# Editing a nanobody against an Alteromonas Fe-S metabolism associated protein

The target is the Fe-S metabolism associated domain-containing protein from Alteromonas.

Target sequence: MTENNNFPPIANELAKAKGWDEFTRTLMLAGKRLTPLDESLRDEHSAVPGCESPVWLFNKDGHFEGYSPSKIIRGVLAVLLEKANSLAPQERIQFDFEQYLQVCQLDRYLSQSRGNGIKAVIKRLQTDD

Starting nanobody, numbered sequentially along the chain: EVQLVESGGGLVQAGGSLRLFCAASGFTVSDDIMAWLRQAPGKRREWVALILPNGNTSYAKSVKDRFTISRDNAKNTVSLQMNSLKPEDTAIYFCAKVDLASPDFVSSWGQGTQVTVSS

This is the structural model for those sequences.
């Protein structure tokens, strides 16, 4: 059976996951497959402030790379970066990443008590180079 | 060709119920994220309800526990059951095929069906 939609790969996997356990495993595996930002680039410049777990985000000529030691946060980064890196800079700056996360069933990471770090990541993705 | 046709709208008294239907052709509704959106006069379009291929649903806070999205895979339709309707629910309701690759998250939507809730 051939899939006919052309969703971003990680978002498509999450949309098809059945139950919380499969969803969470899929998210963590996506984070594991995310190419980690090189350790030499994890510094005060690339650090994203306000995150409960450390998060680094680096813009290399319009291509974003990132890392977090948190497996769940790394999964959310994978979802955000697959989308952000598919967009031209003008599209990325105007893209509603918060609504995108809501549609991807990741809105729990946007809550004020927990999602401040993810909102800071989104703000960085919407910043012109 | 993807087509979405909404129906079931109308005038209803506050506290009443309506059921909206969306007939889809050109694709299989269970393969995609399907949504209902609405737009009231002078307001921005807002998301009302989502149903994912895995069957999970999500609702706007303003309609949670009053509205239920569902689909009938045999008829290739999506429905929105709207209970305890309020005048604030008055809007044109649109069925949409979600496309996460698109800037607006929607690849197709129908012409809409008017829902008017009188006090």
């Amino acid at each position: 059976m051939t899939e006919n939609n052309n969703f971003p790969p990680i978002a498509n996997e999450l949309a098809k996951a059945k139950g919380w356990d499969e969803f969470t495993r899929t998210l963590m595996l996506a984070g594991k497959r995310l190419t980690p930002l090189d350790e030499s680039l994890r510094d005060e410049h690339s650090a994203v402030p306000g995150c409960e777990s450390p998060v680094w985000l680096f813009n290399k000529d319009g291509h974003f790379e990132g890392y977090s030691p948190s497996k769940i946060i790394r999964g959310v980064l994978a979802v955000l970066l697959e989308k952000a890196n598919s967009l031209a800079p003008q599209e990325r700056i105007q893209f509603d990443f918060e609504q995108y996360l809501q549609v991807c069933q990741l809105d729990r990471y946007l809550s004020q008590s927990r999602g401040n770090g993810i909102k800071a990541v989104i703000k960085r993705l919407q910043t012109d180079d | 060709e993807v087509q979405l046709v909404e129906s079931g709208g109308g005038l209803v008294q506050a506290g009443g119920s309506l059921r909206l239907f969306c007939a889809a052709s050109g694709f299989t509704v269970s393969d995609d994220i399907m949504a209902w959106l609405r737009q009231a006069p002078g307001k921005r379009r807002e998301w009302v309800a989502l149903i994912l291929p895995n069957g999970n649903t999500s609702y706007a806070k303003s309609v949670k526990d009053r509205f239920t999205i569902s689909r009938d895979n045999a008829k290739n339709t999506v429905s929105l059951q709207m209970n305890s309707l309020k005048p604030e629910d008055t809007a044109i309701y649109f069925c949409a095929k979600v496309d996460l690759a698109s800037p607006d998250f929607v690849s197709s939507w129908g012409q809409g069906t008017q829902v008017t809730v009188s006090s």

All structures and binding outcomes here come from prediction rather than measurement.

1. Owing to D32H/L52S/P103V, the complex is predicted to strengthen greatly over the starting design. In CDR2, L52 lies against target A15 and Q105, whereas the smaller, polar S52 hydrogen-bonds to that glutamine. In CDR3, binder V103 rests on target F95, which proline only grazed, while H32 in CDR1 has no steady partner. Binder W47 also gains contact with target V103. No single edit can take the credit, and the triple mutant becomes the parent, the design on which further edits are made.

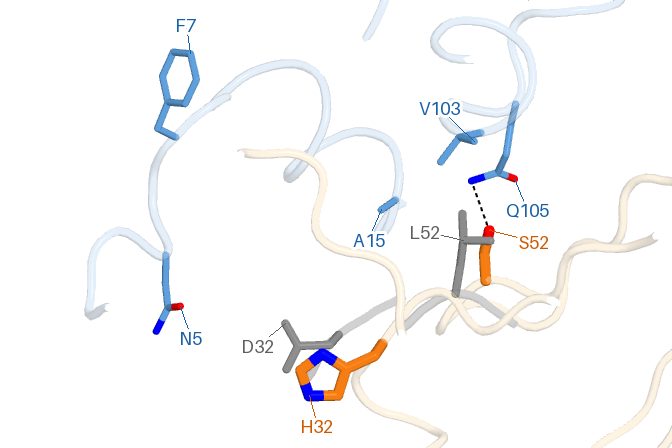
Binder edits L52S and D32H near target F7, A15 and Q105, with old side chains gray, new ones orange and target residues blue. Each close-up shows one of several predicted models, with close polar atoms joined by dashes; the text follows the consensus of the predictions, so the two can differ.

2. The predicted effect of P53Y/V98W is that binding gets much weaker. In the parent, CDR2 residue P53 brushes target A15, and CDR3 residue V98 brushes target V103. The mutant cannot be placed reliably on the target, perhaps because one or both sites lack room for an aromatic ring. The parent stays.

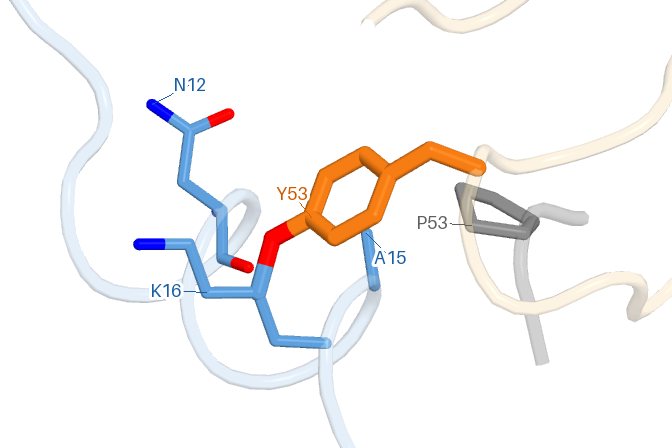
Binder edit P53Y beside target N12, A15 and K16.

3. As a result of L100M/F105A, much predicted affinity is lost. In the parent's CDR3, L100 nestles among target P8, A11, N12 and V103, while F105 covers target F95, Q99 and Y100. The mutant's placement is uncertain. Alanine removes considerable hydrophobic surface and methionine is more flexible than leucine, so either could be responsible. Neither is kept.

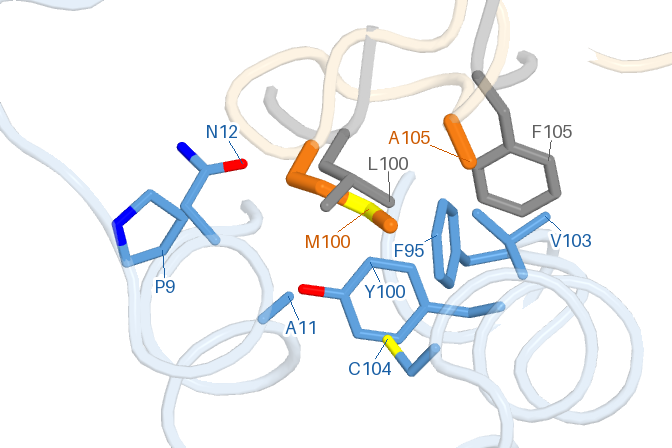
Binder edits L100M/F105A among target A11, N12, F95, Y100 and V103.

4. Introducing A101F into the binder sharply decreases its computed affinity. A101, in CDR3, hydrogen-bonds through its backbone to target K83. No dependable arrangement emerges with phenylalanine, suggesting that the ring cannot fit where the loop approaches the target so closely. Alanine is retained.

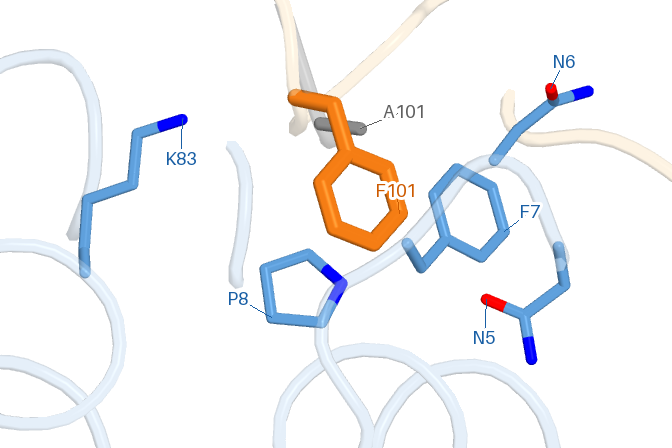
Binder edit A101F near target F7, P8 and K83.

5. For L100Y, the prediction is greatly reduced binding. The parent's leucine occupies a mostly nonpolar patch around target P8, A11 and V103, with its backbone bonded to target K83. The mutant's contacts cannot be trusted, but a longer, flat side chain with a polar tip plausibly suits this patch poorly. Leucine stays.

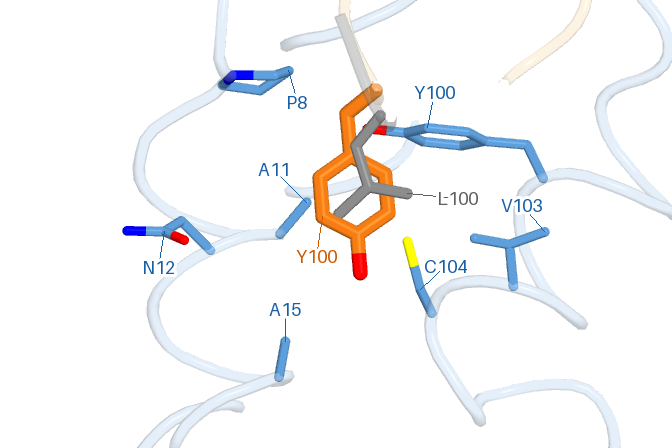
Binder edit L100Y among target P8, A11, N12 and V103.

6. Carrying A101V, the binder is expected to interact far more weakly than the parent. V101 keeps the backbone bond to target K83, adds a backbone bond to target N6, and presses against target N6, F7 and P8. These added contacts do not explain the loss, although a branched side chain might strain the loop. The edit is dropped.

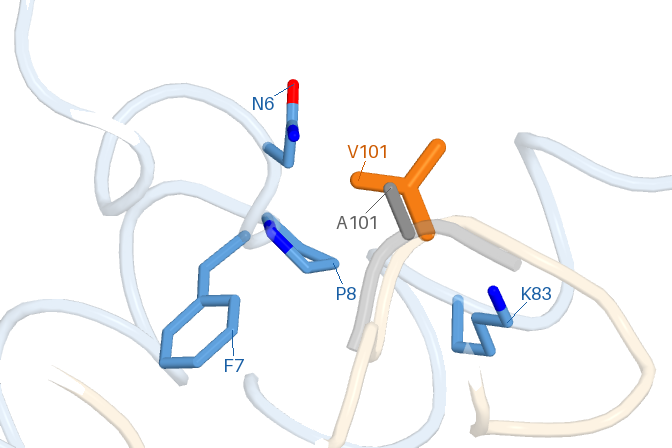
Binder edit A101V with target N6, F7, P8 and K83.

7. Owing to V98A/L100H/S102T, the modelled complex weakens severely. Of these CDR3 residues in the parent, V98 only skims target V103 and S102 skims target K83 and F95, whereas L100 is closely engaged. Polar histidine in the leucine's nonpolar site is therefore the main suspect, but the edits come together and yield no reliable structure. The parent stands.

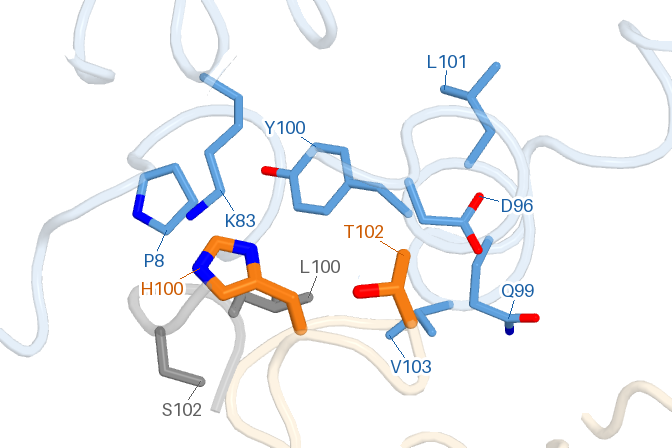
Binder edits L100H and S102T, laid onto the parent's pose, near target P8, K83, Y100 and V103.

8. The expected effect of I33M/A101D/V103I is that binding gets much weaker. In the parent, CDR1 residue I33 leans on target A15, binder A101 bonds to target K83, and binder V103 meets target F95. The mutant finds no convincing fit. Aspartate might seem a good partner for the lysine, but it may be too large or too costly to strip of water here, and the other edits may contribute. None is kept.

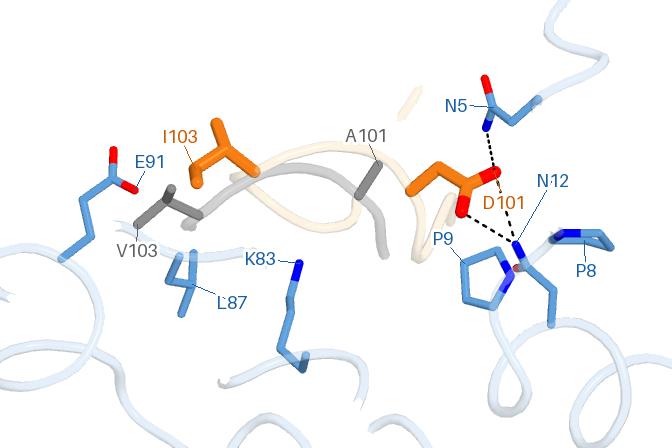
Binder edits A101D and V103I near target P8, K83, L87 and E91.

9. As a result of S58M/S102A, predicted affinity falls steeply. In CDR2, S58 lies at the fringe of target Q102 and D107, and M58 settles against Q102. Binder A102, like the serine, only grazes target K83 and F95, while binder L100 gains contact with target Y100. The contacts offer no clear reason for the decline, and both serines remain.

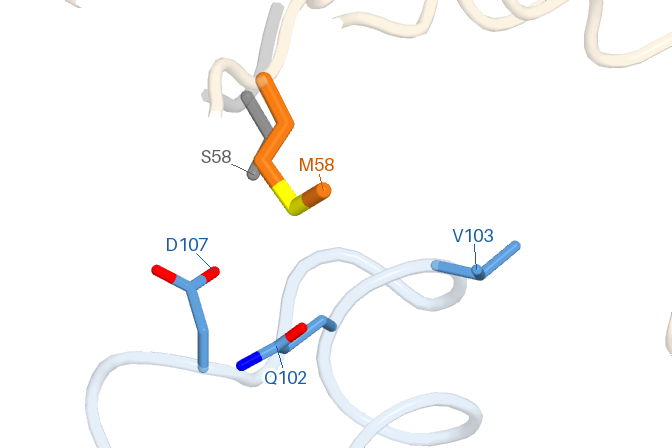
Binder edit S58M beside target Q102, V103 and D107.

10. Introducing S52L/A101D greatly decreases the binder's expected affinity. Restoring leucine at 52 removes the hydroxyl that bonds to target Q105, and aspartate again enlarges the residue whose backbone meets target K83. The mutant's position on the target is unresolved, so the two effects cannot be separated. The parent is unchanged.

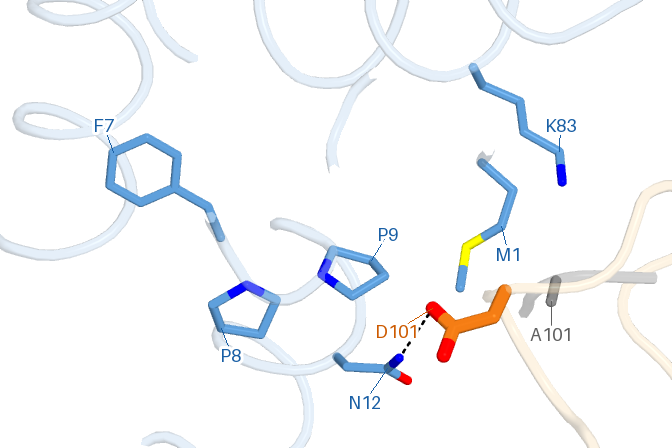
Binder edit A101D near target F7, P8, N12 and K83.

11. For I33Y/N54L/S58R, the predicted result is far poorer binding. The parent's N54, in CDR2, hydrogen-bonds to the backbone of target A17, which a leucine side chain cannot do. Tyrosine adds bulk beside target A15, and arginine adds length and charge near target Q102 and D107. Without a trustworthy model of the complex, any of these could be the cause. All are discarded.

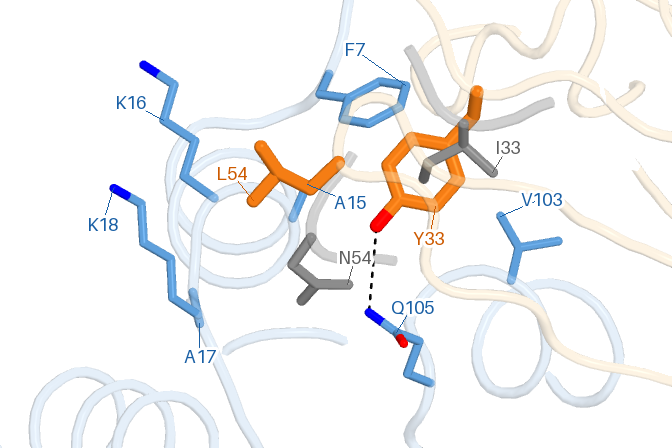
Binder edits N54L and I33Y near target F7, A15, A17 and Q105.

12. Carrying S58Y, the binder forms a modelled interaction far weaker than the parent's. S58 has only glancing contact with target Q102 and D107, yet tyrosine alone leaves the binder without a well-defined placement. Together with the methionine and arginine mutants, this suggests that the position needs a small side chain. Serine stays.

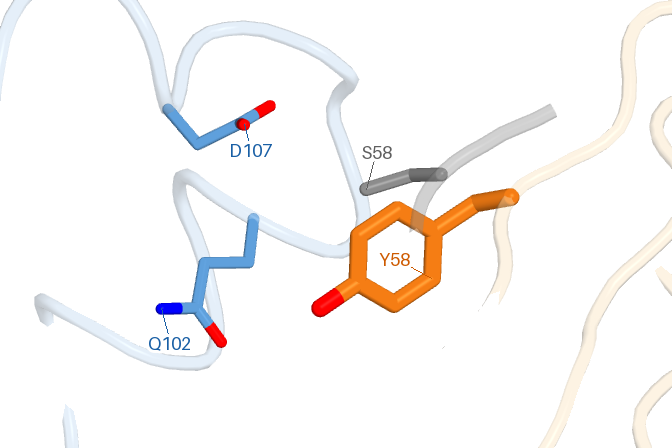
Binder edit S58Y beside target Q102 and D107.

13. Owing to S102H/F105L, the complex is predicted to strengthen greatly. Binder L105 meets the same target residues as the phenylalanine, F95, Q99 and Y100, and binder H102 remains peripheral to target K83 and F95. Binder L100 gains contact with target Y100, while binder N54 eases off target A17. Leucine may fit this aromatic surface better while staying hydrophobic, but neither edit is isolated. This mutant becomes the parent.

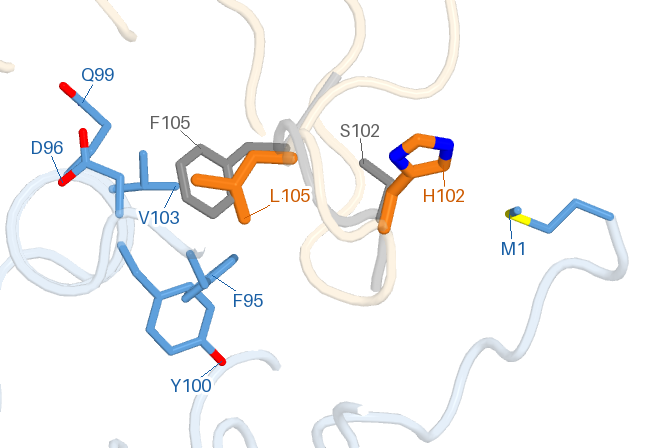
Binder edits S102H/F105L near target F95, D96, Q99 and Y100.

14. The predicted effect of A101S/L105F is that binding gets much weaker. Binder S101 still touches target F7 but lacks alanine's backbone bond to target K83, and binder F105 keeps the leucine's partners. Binder L100 trades target N12 for C104. The result fits a preference for alanine at 101, leucine at 105, or both, and the parent keeps them.

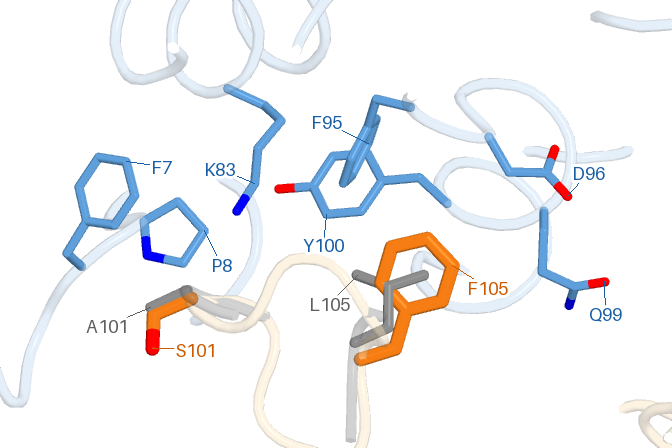
Binder edits A101S/L105F with target F7, K83, F95, Q99 and Y100.

15. As a result of N54G, predicted affinity is gained. Glycine keeps the backbone bond to target A15 but gives up the asparagine's side-chain bonds to target A15, A17 and Q105. Its neighbours rearrange: binder S52 switches from target Q105 to the backbone of A15, and binder N56 gains a bond to the backbone of target A17. Glycine's small size and flexibility may let CDR2 sit more snugly. This mutant is the new parent.

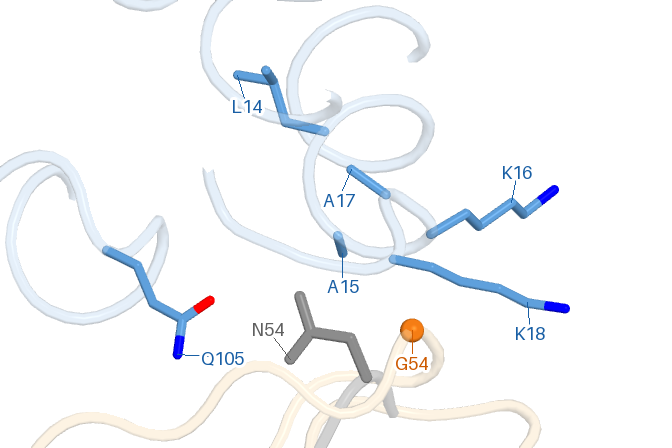
Binder edit N54G beside target A15, K16, A17 and Q105.

16. Introducing G54N/N56F decreases the binder's computed affinity. Binder N54 bonds to the backbone of target L14, A15 and A17, and binder S52 swings back to target Q105. Binder F56 spreads over target G19, W20, F23 and Q105, but loses the asparagine's bonds to the backbone of target A17 and G19. The added packing may not repay those bonds, though undoing the glycine could itself explain the loss. The parent stays.

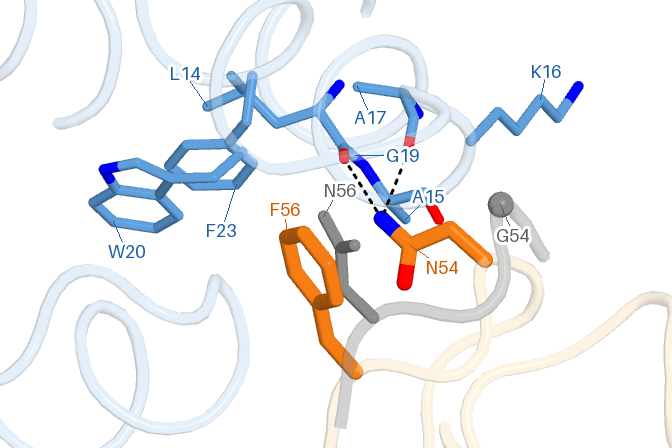
Binder edits G54N/N56F near target A15, A17, G19, W20 and F23.

The best design of the series is mutant 15, which carries D32H/L52S/N54G/S102H/P103V/F105L and is predicted to bind far better than the start.

Final sequence: EVQLVESGGGLVQAGGSLRLFCAASGFTVSDHIMAWLRQAPGKRREWVALISPGGNTSYAKSVKDRFTISRDNAKNTVSLQMNSLKPEDTAIYFCAKVDLAHVDLVSSWGQGTQVTVSS

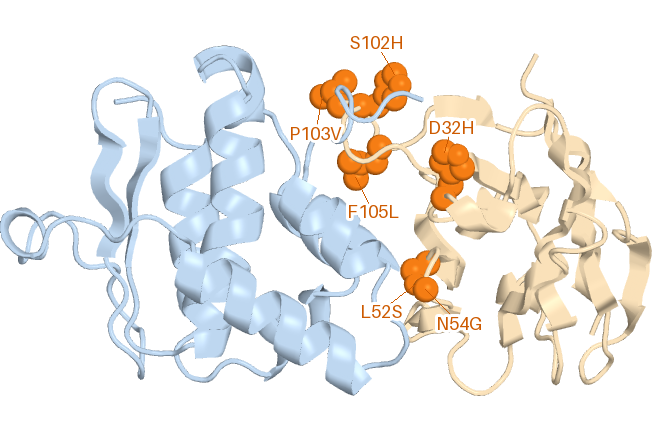
The whole final complex, with the target pale blue, the binder pale orange and side chains that differ from the start as orange spheres.

Against this target, the predictions favor a CDR3 with compact nonpolar side chains at its main contacts. Binder L100 sits against target P8, A11, Y100 and C104, with its backbone bonded to target K83. Binder A101 meets target F7, and binder L105 meets target Q99, Y100 and V103, although leucine's advantage there is seen only alongside other edits. Binder I33 adds nonpolar contact with target A15, as framework W47 and CDR2 residue L50 do with target V103.

Further along CDR2, the predictions favor small or polar residues. Binder S52, G54 and N56 hydrogen-bond to the target backbone at A15, A17 and G19, and binder S58 bonds to target Q105.

The clearest things to avoid in the binder are tyrosine at 58 or 100 and side chains larger than alanine at 101. Added contact alone is a poor guide, since valine at 101 touches more of the target and lowers predicted affinity, while glycine at 54 touches less and raises it.